The starting design is a nanobody (VHH) that lays its long CDR3 loop along a strand of its target, a PqqD family protein from Eubacterium. All structures and binding effects described here are computed, not measured.

Target sequence: MKIKEGFVLRNMGGQAVVVSIGSASKVFNGMVKLNETGEYLWGKISDGASRNDLINSLLEKYDVDIELATKDVDNFITSLKTPGIIE

Starting nanobody: EVQLVESGGGVVQPGGSLRLSCAASGFTVSDYLMYWYRQAAGIERELIASIFDDGVTDYVDSVKGRFTISRDNSENTMYLQMNSLRAEDTGLYYCTAIRFTGSGPVILSNGYWGQGTLVTVSS

In silico complex, binder last:
């Protein structure tokens, strides 16, 4: 999976915010706020991570079990895939 | 009814100044993240300046030191003061307002958009 062209991460007022530029604003014309975990997963997707890579990344960074990591990853992916931000 | 109306665009020579206004109705400007985009002909729309609900501002490098975003809560209006204008600043300028509600790793919010005001920098 990958981030659709034109969605870029910016630090705005100390917050991680994804903005749409160019034709991406026709896909989604708002903004996305990411917390620290969300920013971590976003960076992994930008580097070409798969669903399984994201799950393993959470297991490595946090003290969580695989069931929770899987749920959090799937919720994160669905939140971005539904509006067309990732494909 | 929520509305954003841009004004203040026009024709100005290189090195000149303009002040753009974004008048808001239907919401209070101090409760929102507000920002300016610009779009030149044949170029992707770019975010250039933002002002957060707590008053923190941010700018892209190409306008830092030349443009100042501000708001006047008594007039419910956001401004963009543009100084030292260059030919590459020519374009259609849009204001936008967005508010994040909720919590979690990812929060999406759709924005309100104005219609745009044209700035032309030419001699």

Residues are numbered sequentially along each chain, rather than by an antibody scheme. In CDR3, Pro105, Ile107 and Ser109 form backbone-to-backbone hydrogen bonds with target Asn35, Lys33 and Met31. Between them, Val106 and Leu108 reach a largely hydrophobic surface that includes target Phe28, Val32, Leu34 and Phe76. The nanobody's Tyr35, Ile98 and Phe100 gather around target Met31, while its Leu47 and Phe52 meet target Met12.

The first candidate combines I98D and P105V, and is predicted to weaken binding sharply against the starting baseline. In the baseline, Ile98 rests on target Gly30 and Met31, and Pro105 bonds to target Asn35. The mutant has no reliable placement. A charge beside methionine could be costly, but so could losing proline's rigidity.

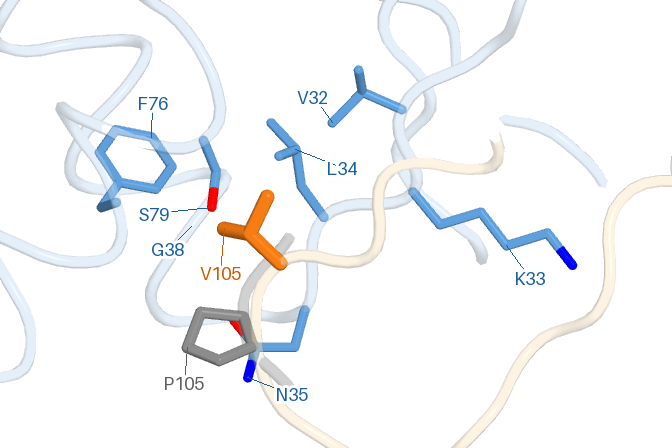
P105V near target Leu34, Asn35 and Phe76, with the old side chain gray, the new one orange and target residues blue. Dashes in these pictures mark polar contacts in a single prediction; only those that persist from model to model count as bonds in the text.

F52H, in CDR2, leaves computed binding about the same. Histidine keeps phenylalanine's contacts with target Gly13 and Gln15 but loses Met12, while the nanobody's Ile107 gains a contact with target Lys33. Either flat ring seems tolerable, and the baseline keeps Phe52.

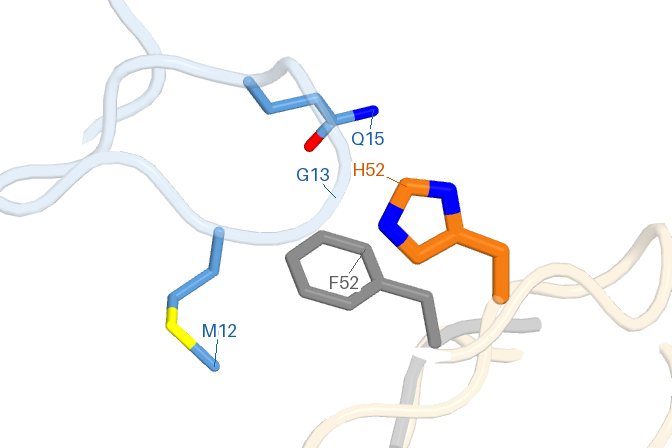
F52H beside target Met12, Gly13 and Gln15.

With F52I, L108H and S109H, the modelled interaction gets much weaker. The new contacts cannot be read with confidence. Leu108 normally sits against target Phe28, Val32, Ser79 and Pro83, a mostly greasy patch that may suit polar histidine poorly, though the other mutations could matter as much.

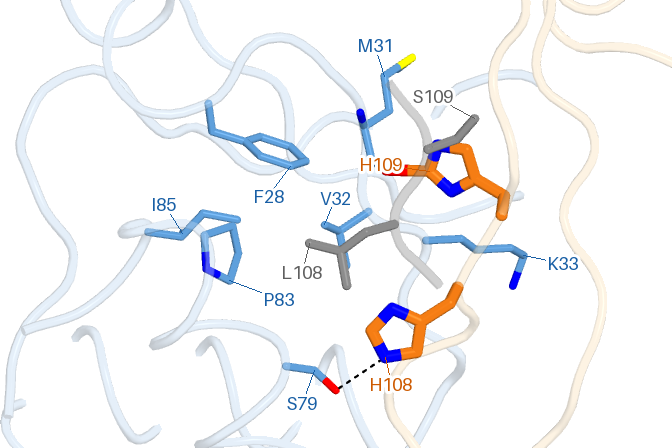
L108H and S109H with target Phe28, Met31, Val32 and Pro83.

A candidate carrying F100W, V106W and N110H scores far below the baseline. Phe100 ordinarily covers target Met31 through Lys33, Val106 nestles between target Leu34 and the helix bearing Phe76, and Asn110 only grazes the surface. The tryptophans may be too bulky, but no dependable pose is available to check this.

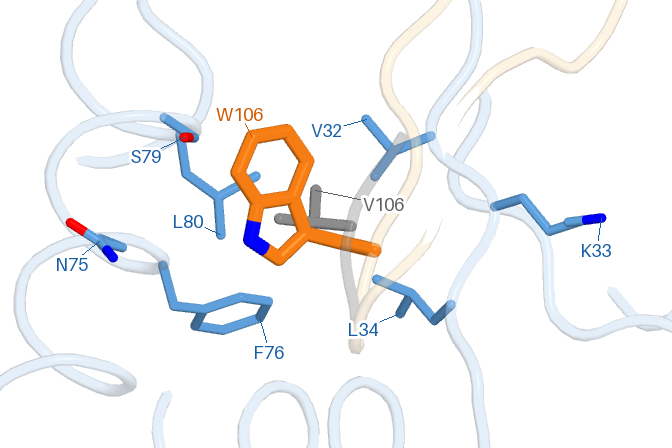
V106W among target Leu34, Phe76, Ser79 and Leu80.

F100Q, G104S and G111H together send computed binding steeply down. They remove an aromatic ring from the target strand and replace flexible glycines near target Asn35 and Asn29. Either kind of change might unsettle CDR3, and where this mutant sits is uncertain.

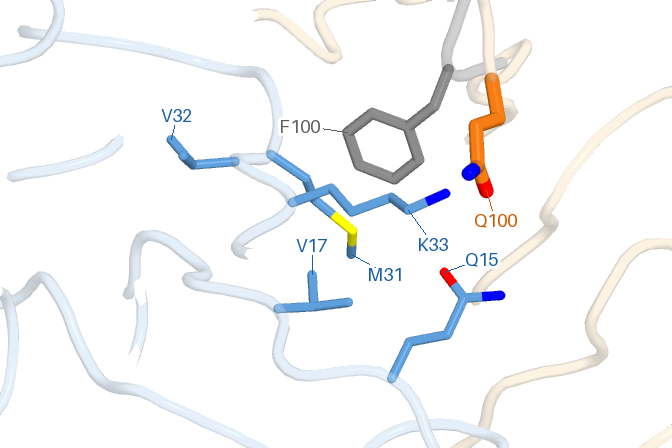
F100Q laid onto the earlier design's pose, near target Met31, Val32 and Lys33.

The combination of L33W, D58Y and I107L is predicted to strengthen binding. Where Leu33 hardly reached the target, Trp33 spreads across its Gln15, Val17 and Lys33. Tyr58 leans on target Met12, which aspartate only brushed, and Leu107 keeps the backbone bond to target Lys33 while also packing against it. The added coverage plausibly helps, though no single mutation can take the credit. All three enter the baseline.

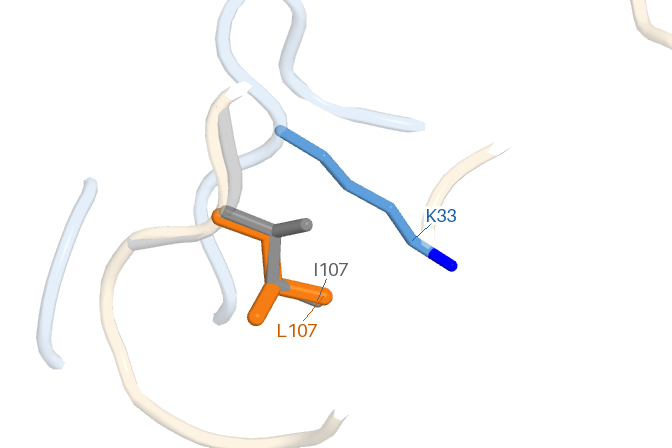
I107L next to target Lys33.

S109I alone makes the modelled interaction much weaker. Ser109 pairs with target Met31 through its backbone, which isoleucine could in principle also do, yet the mutant finds no convincing pose. A larger side chain may be hard to accommodate where the two backbones run so close.

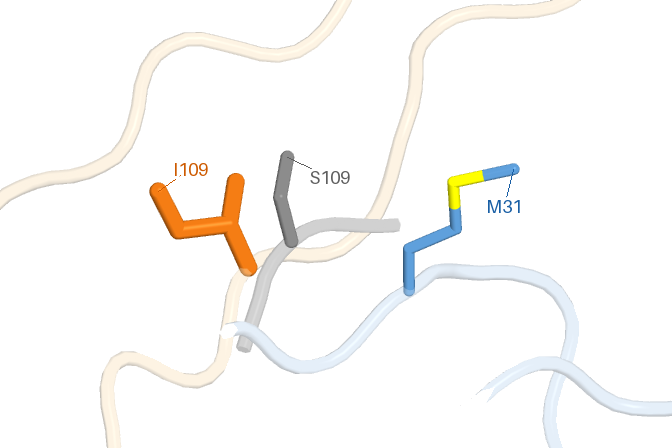
S109I next to target Met31.

With Y35I, in CDR1, computed binding goes up. The baseline's Tyr35 touches target Met12 and Met31, whereas isoleucine touches only Met31. The nanobody's Trp33 now reaches that methionine too, although its Leu107 stops packing against target Lys33. A compact hydrophobic residue may let its neighbors settle more comfortably around Met31, and Ile35 is carried forward.

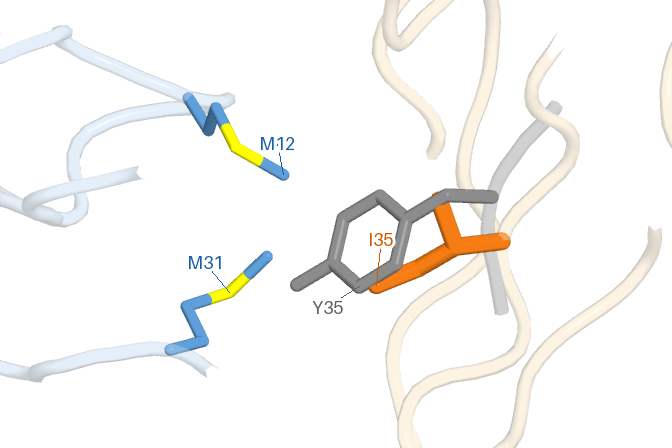
Y35I with target Met12 and Met31.

L107A scores below this baseline. The backbone bond to target Lys33 survives, but neighboring Val106 on the nanobody loses touch with target Leu80. Leucine may therefore help position the loop even when its own side chain makes little contact.

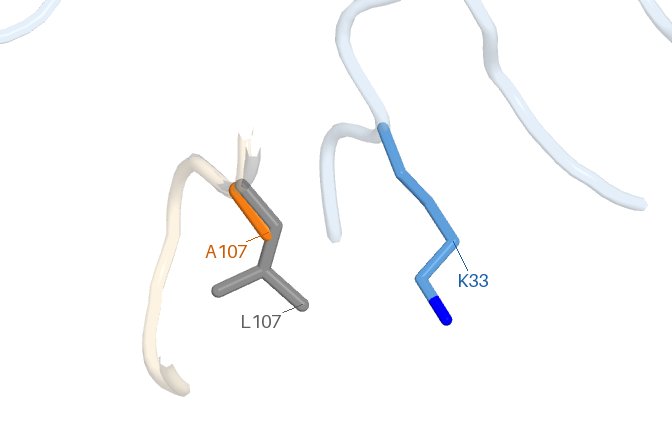
L107A beside target Lys33.

Pairing P105V with L107I is predicted to weaken binding. Both backbone bonds persist, and Val105 adds packing with target Asn35 and Thr37 while still touching Phe76. However, the nanobody's Trp33 loses target Met31, and its Val106 loses target Leu80. Local gains may come at the expense of fit elsewhere.

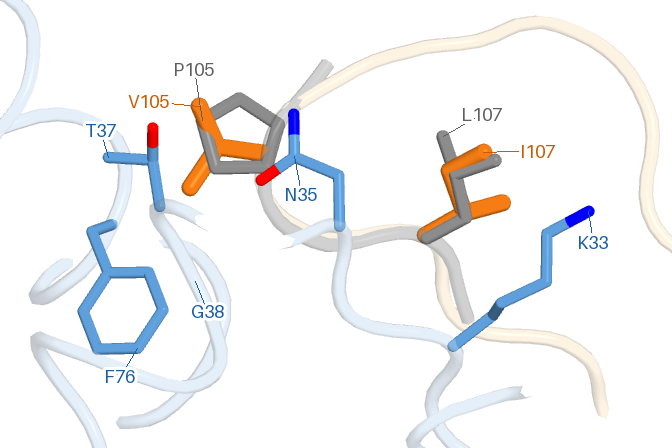
P105V and L107I with target Lys33, Asn35, Thr37 and Phe76.

When S50V and I98V are made together, the modelled interaction gets stronger. Val50 offers target Met12 a nonpolar surface where serine scarcely made contact, and Val98 stays against target Met31. The nanobody's Gly111 gains a backbone hydrogen bond to target Asn29, while its Trp33 slips off target Met31. A closer fit around the methionines is a plausible explanation, and both mutations join the baseline.

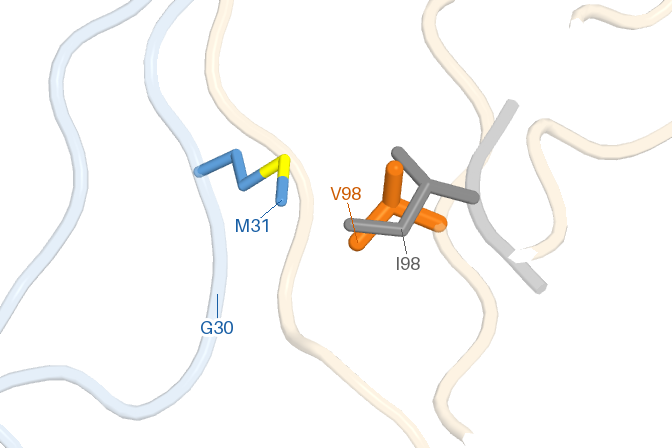
I98V beside target Gly30 and Met31.

F100Q, V106I and L107D bring computed binding far down. The loop shifts along the target: nanobody residue 106 leaves its hydrophobic site to bond with the backbone of target Met31, and Asp107 lands by target Phe28, losing the bond to Lys33. Of the ring's former partners, Gln100 retains only target Lys33. This lost alignment probably matters, whichever mutation triggers it.

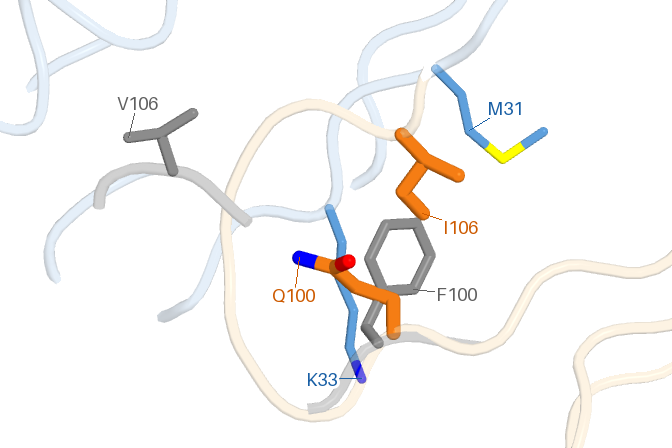
V106I and F100Q near target Met31 and Lys33, with the old binder laid onto the new pose.

The candidate with L108F and S109L scores far below the baseline. Phe108 keeps target Phe28 and reaches Pro83, but gives up Val32 and Ser79. Leu109 retains its backbone bond and presses against target Met31. The nanobody's Phe100 also loses target Val32, and its Gly111 bond disappears, suggesting that the added bulk displaces the loop.

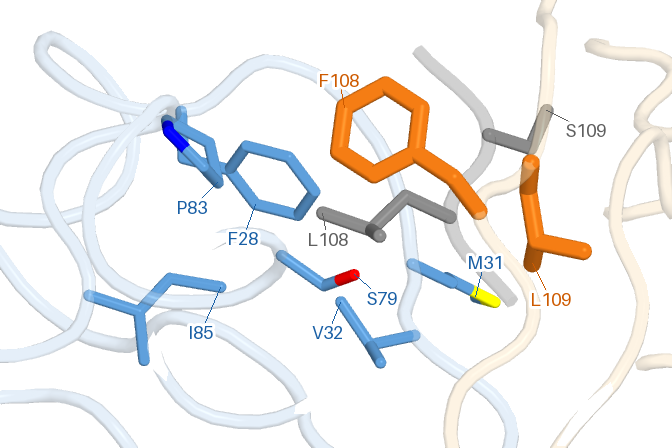
L108F and S109L with target Phe28, Met31, Val32 and Pro83.

W33L, Y58D and L107I restore three starting residues and are predicted to weaken binding greatly. Leu33 makes no lasting contact where tryptophan covered target Gln15, Val17 and Lys33. Asp58 still touches target Met12 and even bonds to the backbone of Gly13, while Ile107 keeps its backbone pairing, but the nanobody's Gly111 bond is lost. The result supports Trp33, Tyr58 and Leu107 as a group.

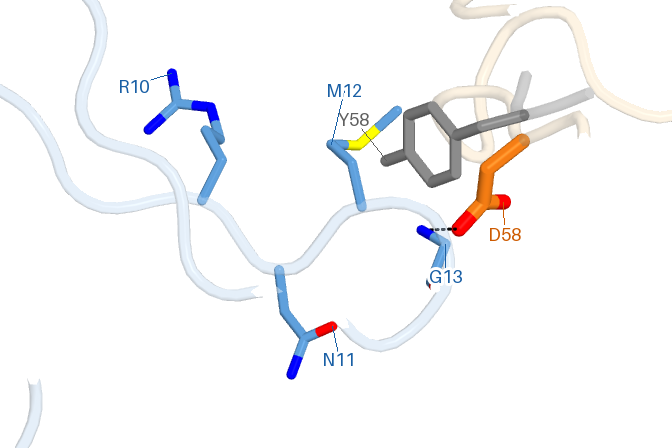
Y58D near target Arg10, Asn11, Met12 and Gly13.

With G104H, P105Y and N110W, computed binding goes down sharply. The backbone bonds to target Asn35 hold, and Tyr105 adds a hydrogen bond to target Asp72, while Trp110 finds no steady partner. Meanwhile, the nanobody's Val50, Val98 and Phe100 lose target Met12, Met31 and Val32, respectively. New contacts at the edge apparently cannot repay losses in the center.

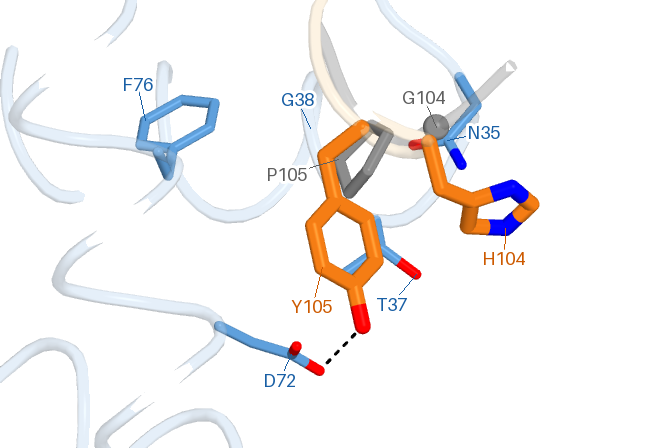
P105Y and G104H with target Asn35, Thr37, Asp72 and Phe76.

P105Y combined with S109L makes the modelled interaction far weaker. Both positions lose their backbone bonds, to target Asn35 and Met31, and merely skim the surface. Despite gains such as framework Glu44 meeting target Ser23 and Lys26, several central hydrophobic contacts vanish, as though CDR3 has peeled away from the strand.

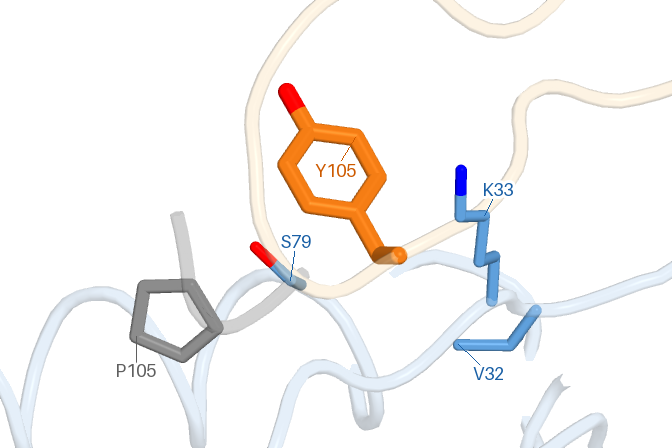
P105Y near target Val32, Lys33 and Ser79, with the old binder laid onto the new pose.

S109L by itself scores far below the baseline. Leucine preserves the backbone bond and adds contact with target Met31, but the nanobody's Val98 and Phe100 both lose that methionine, and Phe100 also loses target Val32. Leucine seems to crowd out better partners, consistent with the large predicted loss for isoleucine here.

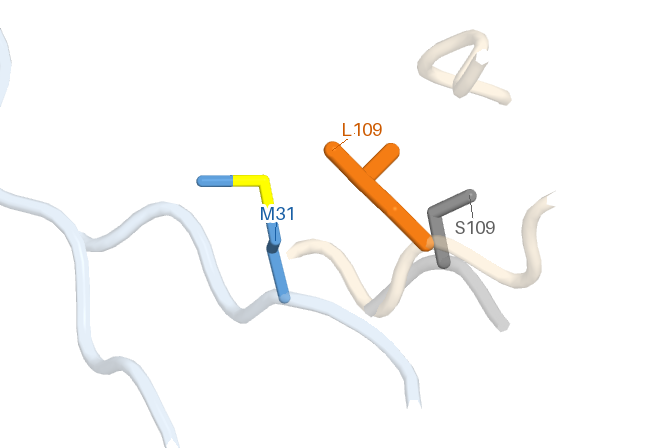
S109L beside target Met31.

P105V with L108N is predicted to weaken binding severely. Pro105 normally bonds to target Asn35 and touches Phe76, while Leu108 lies against target Phe28, Val32 and Ser79. A polar amide may be a poor substitute on that patch, but the mutant cannot be placed reliably and the two effects cannot be separated.

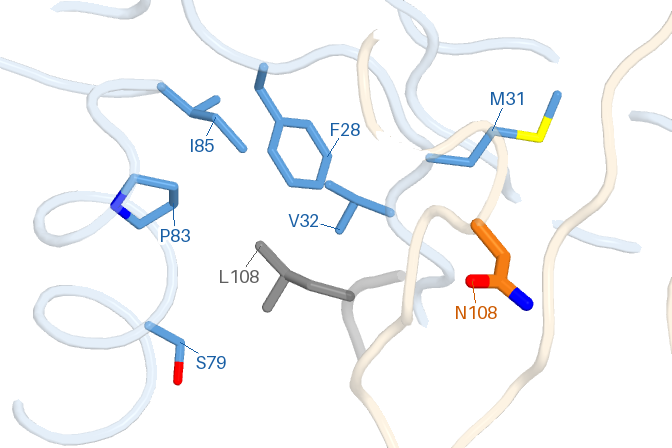
L108N laid onto the earlier design's pose, near target Phe28, Val32 and Ser79.

The best design overall carries L33W, Y35I, S50V, D58Y, I98V and I107L, and its predicted binding is far stronger than the start's, with a confidently modelled interface.

Final nanobody: EVQLVESGGGVVQPGGSLRLSCAASGFTVSDYWMIWYRQAAGIERELIAVIFDDGVTYYVDSVKGRFTISRDNSENTMYLQMNSLRAEDTGLYYCTAVRFTGSGPVLLSNGYWGQGTLVTVSS

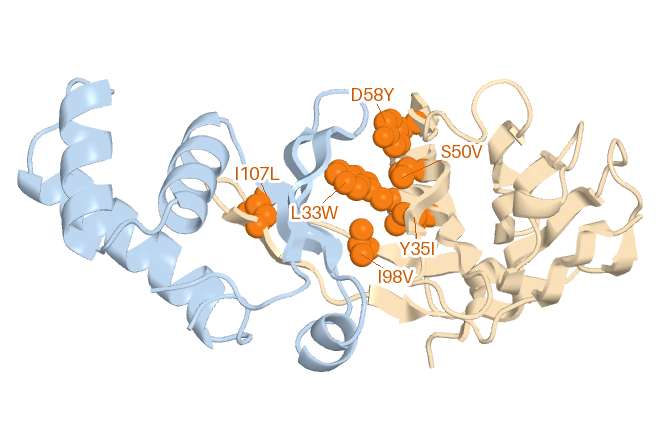
The whole final complex, with the target pale blue, the nanobody pale orange and side chains that differ from the start as orange spheres.

The predictions favor a binder whose CDR3 stays aligned with the target's strand, with positions 105, 107 and 109 hydrogen-bonded to the backbone of target Asn35, Lys33 and Met31. The preferred loop has proline at 105, leucine at 107 and a small serine at 109, with medium-sized hydrophobic residues, Val106 and Leu108, filling the adjacent nonpolar surface.

They also favor nonpolar cover for the two target methionines. Compact Ile35 and Val98 join aromatic Phe100 around target Met31, while Leu47, Val50, Phe52 and Tyr58 surround target Met12. Histidine is tolerated at 52, and a broad ring at nanobody position 33 extends the interface to target Gln15, Val17 and Lys33.

The clearest things to avoid are a bulky side chain at nanobody position 109 and trimming 107 to alanine. Charged or polar replacements at 98, 100, 107 and 108, and larger rings at 105, 106 and 108, also look unfavorable, though they appear only in combinations. In these models, an extra contact is a poor trade when it disturbs the backbone pairing or the hydrophobic center.